Our target is maleylacetoacetate isomerase from Alphaproteobacteria, with this sequence: MKLYSYYRSGTSYRVRMALNYKGAEYENAPVNLKDGEQHGEAYRRLNPQGLLPALEMPGGVLTQSPAILEWIEETWPEPALLPEDPFLRAKVRAIAAIIGCDTHPIQNLRILLYLKNELGQPQETVQEWARHWIAKGFDAVEPMIAGTVGPFAFGDTPGMADIYLLPQIYNAHRFGVDMAAYPRIAGIESAAADVEAFAAAHPSRQPDAPDED

The site is a broad surface of loops and neighboring helices, where arginines and a lysine lie among leucines and aromatic side chains. We start from a minibinder of 64 residues, with three helices and a tail: VKLSKEELQRRVREAIARVFGPEYADALAERWGISVEDMTVEDLEFQLWLLDHGDGEEVDPFLR

Modelled complex:
Amino acid sequence: MKLYSYYRSGTSYRVRMALNYKGAEYENAPVNLKDGEQHGEAYRRLNPQGLLPALEMPGGVLTQSPAILEWIEETWPEPALLPEDPFLRAKVRAIAAIIGCDTHPIQNLRILLYLKNELGQPQETVQEWARHWIAKGFDAVEPMIAGTVGPFAFGDTPGMADIYLLPQIYNAHRFGVDMAAYPRIAGIESAAADVEAFAAAHPSRQPDAPDED
Amino acid sequence: VKLSKEELQRRVREAIARVFGPEYADALAERWGISVEDMTVEDLEFQLWLLDHGDGEEVDPFLR
């Protein structure tokens, strides 16, 4: 399997965590390699939407991190990322959808660049846009998991909700969201530091990450 | 230490190449009708900040 990725792509980060947690073997293929053989035109032939990640296999290509993550769960049922109970599965997926549909897309770099370069918005407006929409997502998720058993969203082991939340927490720090307002969500980040599969997936650990300075 | 305009221009091109691919280092001119050469110091700093903080997932946003 070959994962087309970018180290600071939150959607690539989700797929790395899931593949690592399942013990699946894959080649990490950063699209923006120095040798330049993975051009945008070549990538769009593989994935017409032109978004990261894509998971390439001998039988074809999967795109969209929500679809890829469901395929990973079905292909490697253990260790499980989704609970068996259908109602609880729906609750886990509801949190995943808050992040994947309503939070991450609206504050993605392509939107922020559009605000700056097409709409002429000043820096403070664009930064507040990112903070605002991340905080709105977390304002919804925090009460939804406040009553659950921790330290993860739905228990003492990582799940699908945590895979969506952790990349969003990474962005939250970079845009200056005050995580003290979200103690359960912040607790997920702390717990994830002890999950080897997730630590290895962190943006700073990827081959395309810049040097630490 | 304040970076020179020339150093900011270089860093913006490198950041574009890192986020989107090396062939797109001059992509701002094609998409936004401005070149890195024509940007003010303030605009270069803002562009660099976005490229360094943003969650990038789009490959080649300028191919059209």

Every structure and outcome here is computed, and none has been tested in an experiment. Each design modifies the best design so far and is compared with it.

If we give the binder Gly56→Ile/Glu57→Asp, it is predicted to bind the target better. Both positions are in the tail. Glycine only grazes the surface, whereas isoleucine packs against target Tyr6 and Leu109 and uses its backbone to hydrogen-bond with target Arg8 and Ser9. The shorter acid at 57 gives up a hydrogen bond to target Thr11 and a salt bridge to target Arg110, but gains a hydrogen bond to target Asn108. The added packing plausibly helps, though we cannot separate the two changes. We keep both.

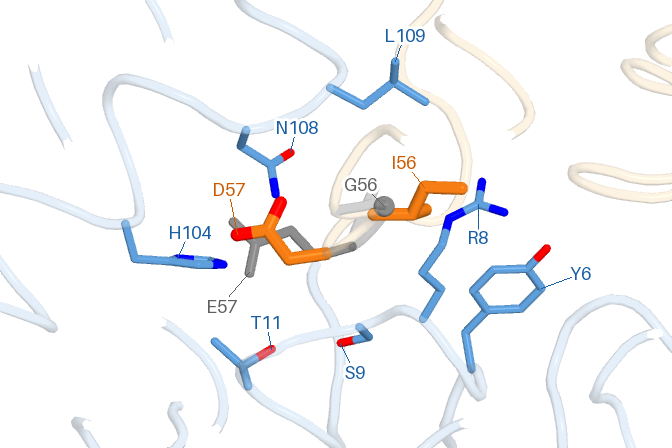
Gly56→Ile/Glu57→Asp near target Tyr6, Arg8, Asn108 and Leu109, with old side chains gray, new ones orange and target residues blue. These views use one predicted model apiece and draw its polar contacts as dashes; the discussion ignores those that don't recur across predictions.

Between the best design so far and its Leu51→Glu variant, the better predicted binder is the one we already have. This third-helix position bonds to target Arg8 through its backbone either way, and the acid gains no salt bridge. Meanwhile, binder Ile56 loses its backbone bond to that arginine, which may contribute to the decline.

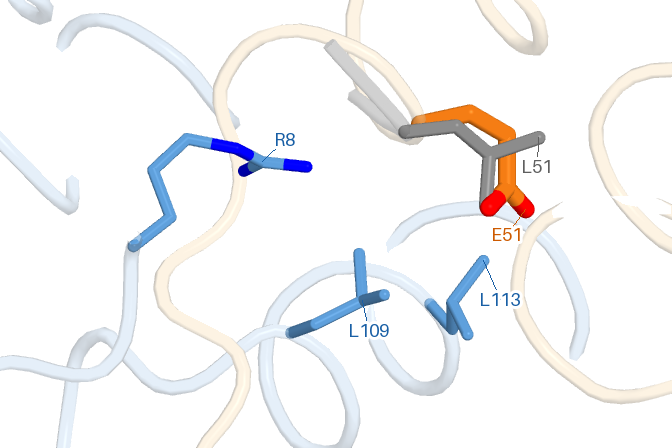
Leu51→Glu near target Arg8, Leu109 and Leu113.

For Glu58→Asp, the predicted affinity improves. Both acids rest against target Leu51 and Arg110, and the neighboring tail residues each lose a little packing, so the contacts do not explain the gain. Asp58 is carried forward.

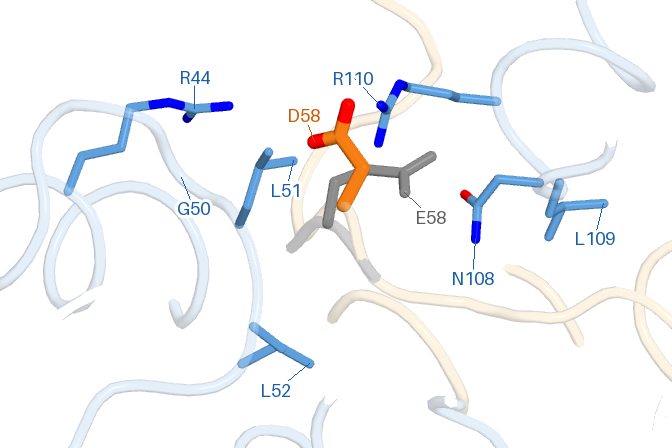
Glu58→Asp near target Leu51 and Arg110.

Asp52→Glu makes the modelled binder far less sticky toward the target. At this spot, late in the third helix, either residue makes backbone hydrogen bonds to target Arg8 and Arg174. Farther away, binder Glu23 lets go of target Gln38 and His39, but nothing local accounts for so large a drop.

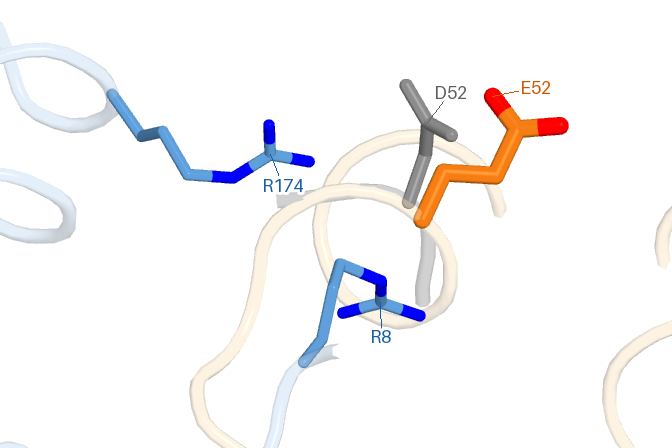
Asp52→Glu beside target Arg8 and Arg174.

With Val19→Ile, the binder is predicted to bind worse. Valine, in the first helix, sits against target Tyr6, while isoleucine only skims that ring despite its extra carbon. Binder Glu23 again loses its contacts. A larger hydrophobic side chain does not automatically pack more closely.

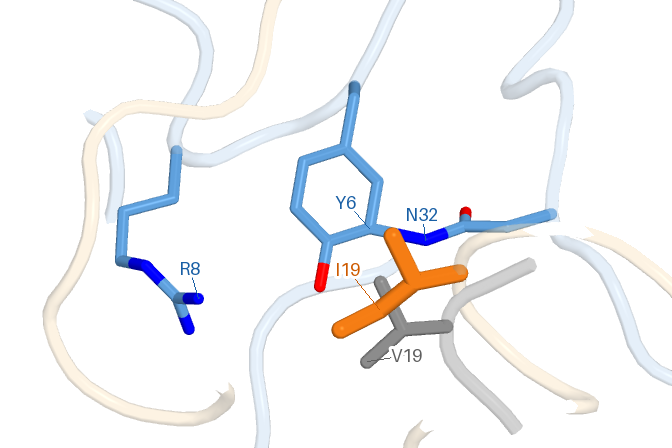
Val19→Ile near target Tyr6, Arg8 and Asn32.

Set Trp49→Tyr against the best design so far, and the prediction favors the existing design by a wide margin. Tryptophan reaches from the third helix to target Gln127 and Phe175. Tyrosine adds a hydrogen bond to the glutamine but loses the phenylalanine, and the tail sheds bonds to target Arg8 and Asn171. The broader ring seems to be worth more here than a new polar contact.

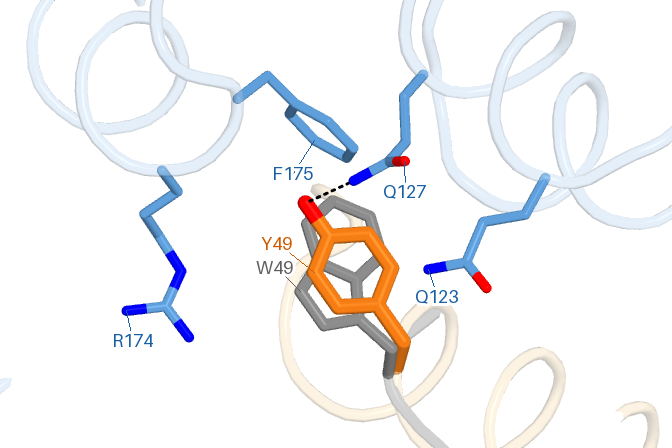
Trp49→Tyr near target Gln127 and Phe175.

For Trp32→Ser/Asp43→Ile, the computed affinity falls sharply. Trp32, in the second helix, lies against target Leu113 and Asn117 and hydrogen-bonds to target Glu118. Asp43, in the third, forms a salt bridge with target Lys116. The variant cannot be placed reliably on the target, so the missing ring, the missing charge or both could be responsible.

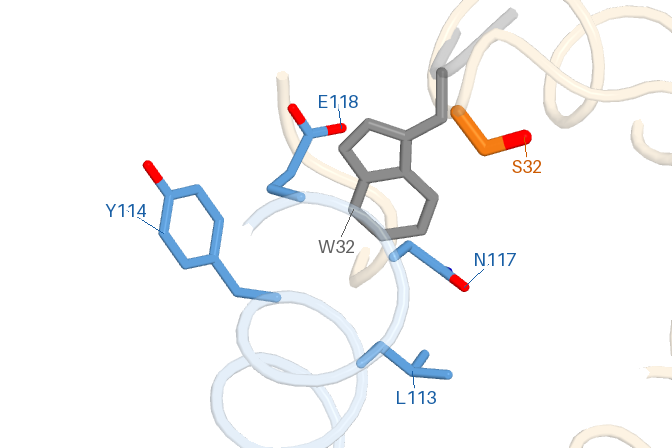
Trp32→Ser near target Leu113, Asn117 and Glu118.

Asp55→Lys is predicted to leave the binder much less sticky. This tail aspartate hydrogen-bonds to target His104, Asn171 and the backbone of Gly10, while its own backbone holds target Asn108 and Leu109. With lysine, no dependable binding arrangement emerges. A long, positive side chain presumably cannot stand in for a compact hydrogen-bond acceptor.

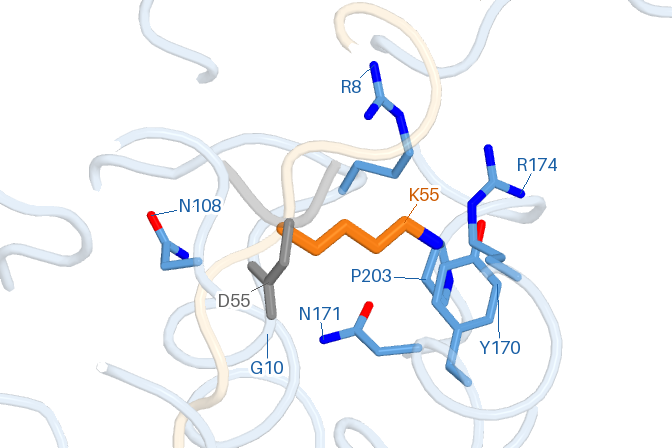
Asp55→Lys laid onto the earlier design's pose, near target Gly10, Asn108 and Asn171.

If the last residue is changed, Arg64→Tyr, binding is expected to be far worse. Arginine forms a salt bridge with target Glu118, whereas tyrosine settles against target Arg110 and Tyr114. Binder Trp32 also loses its bond to that glutamate, suggesting that the new packing is a poor exchange for these polar links.

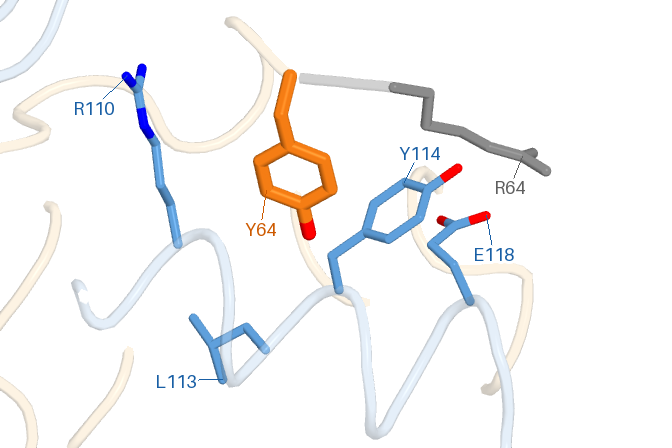
Arg64→Tyr near target Arg110, Tyr114 and Glu118, with the old binder laid onto the new pose.

Of the best design so far and His53→Ser/Ile56→Gly/Asp57→Glu, the former is by far the better predicted binder. Serine, at the end of the third helix, keeps the backbone bond to target Arg174 but loses histidine's packing there. Glycine surrenders the close fit against target Tyr6 and Leu109 and the backbone bonds to target Arg8 and Ser9, while glutamate retains the hydrogen bonds of position 57. Two of these changes undo our first design, so the direction is consistent, although serine's share is unknown.

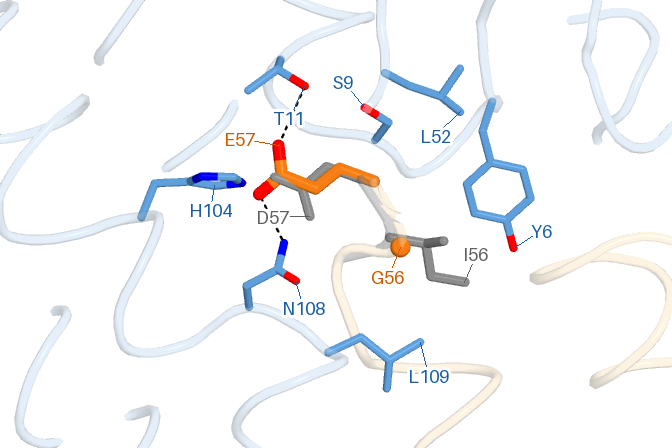
Ile56→Gly/Asp57→Glu near target Tyr6, Ser9, Asn108 and Leu109.

For Met39→Glu/Asp58→Trp/Leu63→Asp, the expected affinity declines steeply. Binder positions 39, in a connecting loop, and 63, in the tail, have little contact before or after. Tryptophan stays against target Arg110 but loses target Leu51, and binder Trp32 and Ile56 both give up hydrogen bonding. Bulk at 58 may disturb the tail, but no single change can be blamed.

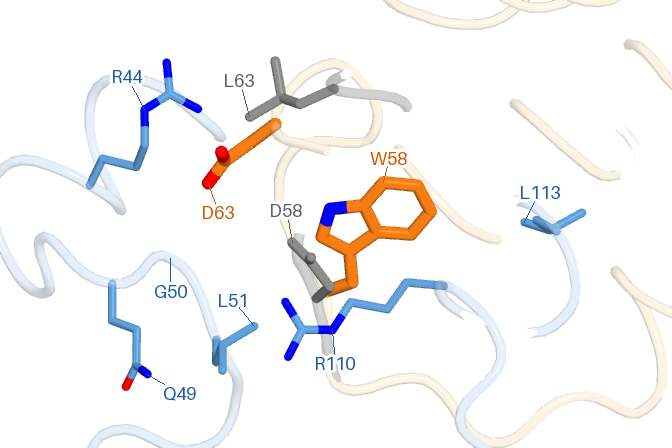
Asp58→Trp/Leu63→Asp near target Arg44, Gln49, Leu51 and Arg110.

Phe46→Glu/Val59→Ser loosens the binder's predicted grip. Phe46, in the third helix, covers target Lys116, Pro122, Gln123 and Val126. Glutamate keeps the glutamine contact and forms a salt bridge with the lysine, but binder Asp43 loses its own. In the tail, valine nestles among target Gly40, Tyr43, Gly50 and Leu52, whereas serine hardly reaches the target. The binder shifts, possibly because both hydrophobic contacts are weakened at once.

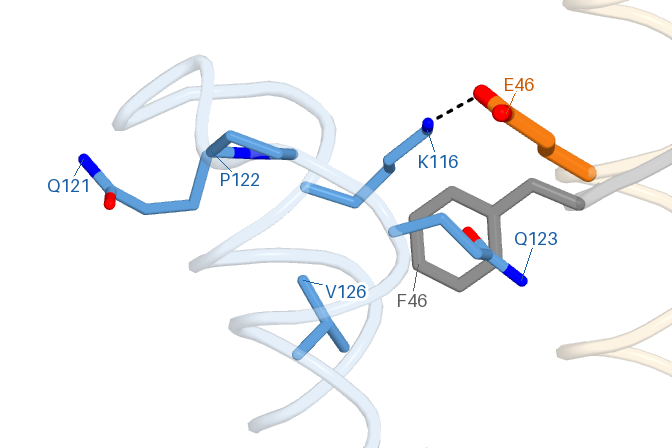
Phe46→Glu near target Lys116, Pro122, Gln123 and Val126.

Give the binder Glu23→Asp, and it is predicted to bind far worse. From the second helix, glutamate lies along target Gln38 and hydrogen-bonds to the backbone of target His39. Aspartate bonds only to the glutamine. Since the charge is unchanged, reach is the probable difference.

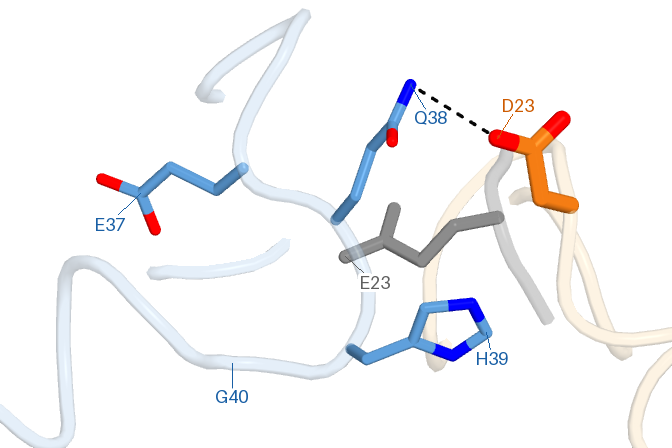
Glu23→Asp near target Gln38 and His39.

Between His53→Tyr and the best design so far, the variant is the weaker predicted binder. Tyrosine still leans on target Arg174, but the backbone hydrogen bond to it disappears, as does the bond from binder Asp57 to target Asn108. Perhaps the larger ring nudges the junction of helix and tail.

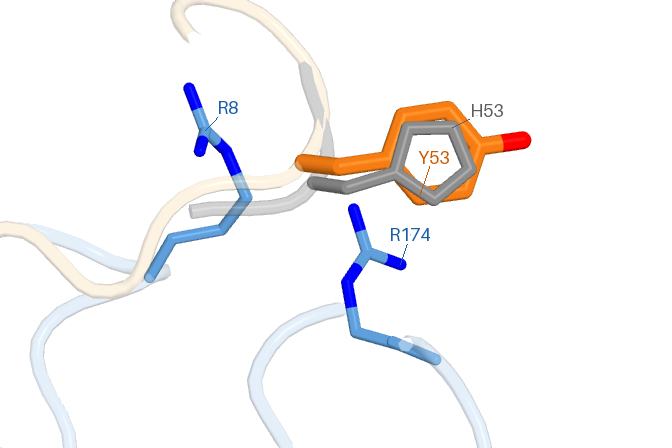
His53→Tyr beside target Arg8 and Arg174.

For Val19→Ile/Asp52→Glu/Leu63→Pro, the computed affinity improves, and we keep all three. Ile19 now packs against target Tyr6 as valine did, and Glu52 preserves the backbone bonds to target Arg8 and Arg174. Leu63 only brushes target Arg44, and proline has no lasting contact. Binder Leu50 gains packing with target Leu113, while binder His53 loses its packing with target Arg174. Remember that the first two changes each did worse alone. Proline may restrain the tail, or the changes may work only together, but the contacts do not settle it.

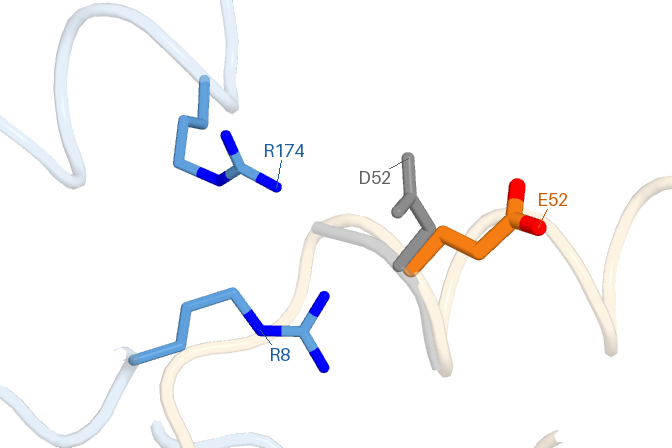
Asp52→Glu with target Arg8 and Arg174.

Asp55→Leu makes the modelled binder far less sticky. Leucine keeps the backbone bond to target Leu109 and finds packing against target Arg8, Tyr170 and Asn171. However, it cannot reproduce aspartate's hydrogen bonds to target Gly10 and His104. Together with the lysine result, this suggests that the pocket needs hydrogen-bond acceptors more than it needs filling.

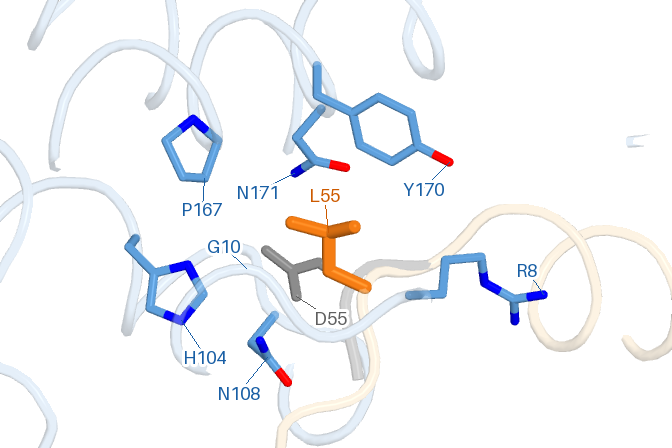
Asp55→Leu near target Gly10, His104, Tyr170 and Asn171.

If the binder takes Tyr24→Ala/Phe46→Met/Asp58→Ser, it is expected to bind much worse. Tyr24, in the second helix, has only a glancing contact with target Gly40, and alanine has nothing steady. Methionine meets the same target residues as phenylalanine. Serine exchanges packing against target Leu51 and Arg110 for a hydrogen bond to the backbone of target Gly50. Elsewhere, binder Trp32 loses target Leu113 and Glu118, and binder Ile19 loses target Tyr6, so the cost may be spread across the interface.

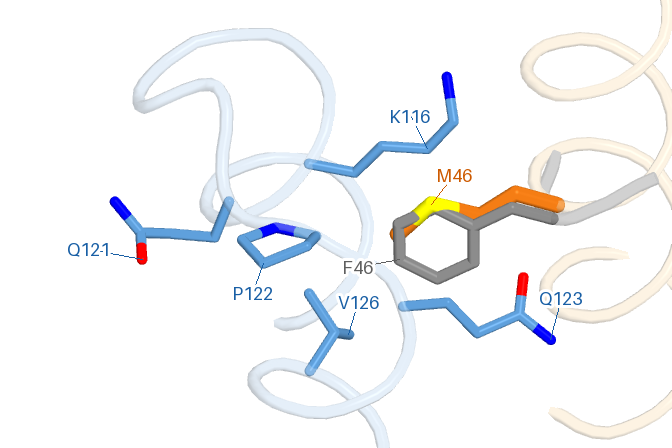
Phe46→Met near target Lys116, Pro122, Gln123 and Val126.

The best design overall therefore carries Val19→Ile/Asp52→Glu/Gly56→Ile/Glu57→Asp/Glu58→Asp/Leu63→Pro. It is predicted to bind far better than the start, with a confidently modelled interface. Here is its sequence: VKLSKEELQRRVREAIARIFGPEYADALAERWGISVEDMTVEDLEFQLWLLEHGDIDDVDPFPR

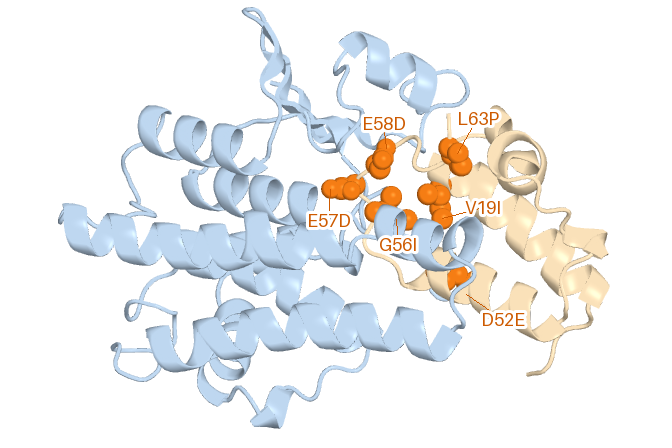
The final complex, with the target pale blue, the binder pale orange and side chains that differ from the start as orange spheres.

So what does this target want? The predictions favor an interface carried by the binder's tail and third helix. In the tail, that means aspartate at 55 to accept hydrogen bonds, hydrophobic Ile56 paired with Asp57, a short acid at 58 and a small hydrophobic residue at 59, with the backbone bonding to the target's loops. On the third helix, they favor a broad aromatic ring at 49, and the best design retains hydrophobic Phe46 and Leu50, with Asp43 and Gln47 engaging target Lys116. Around the edges, they favor glutamate over aspartate at 23, and Trp32 and Arg64 near target Glu118. The evidence for binder positions 32, 43, 46, 56, 57 and 59 comes from combined changes, and that for 47 and 50 from contacts alone.

The predictions argue against a positive or greasy side chain at 55, glutamate at 51, tyrosine at 49, 53 or 64, and making both 46 and 59 polar. They also favor judging changes in context, since Ile19 and Glu52 each lower predicted affinity alone, yet both belong to the best combination.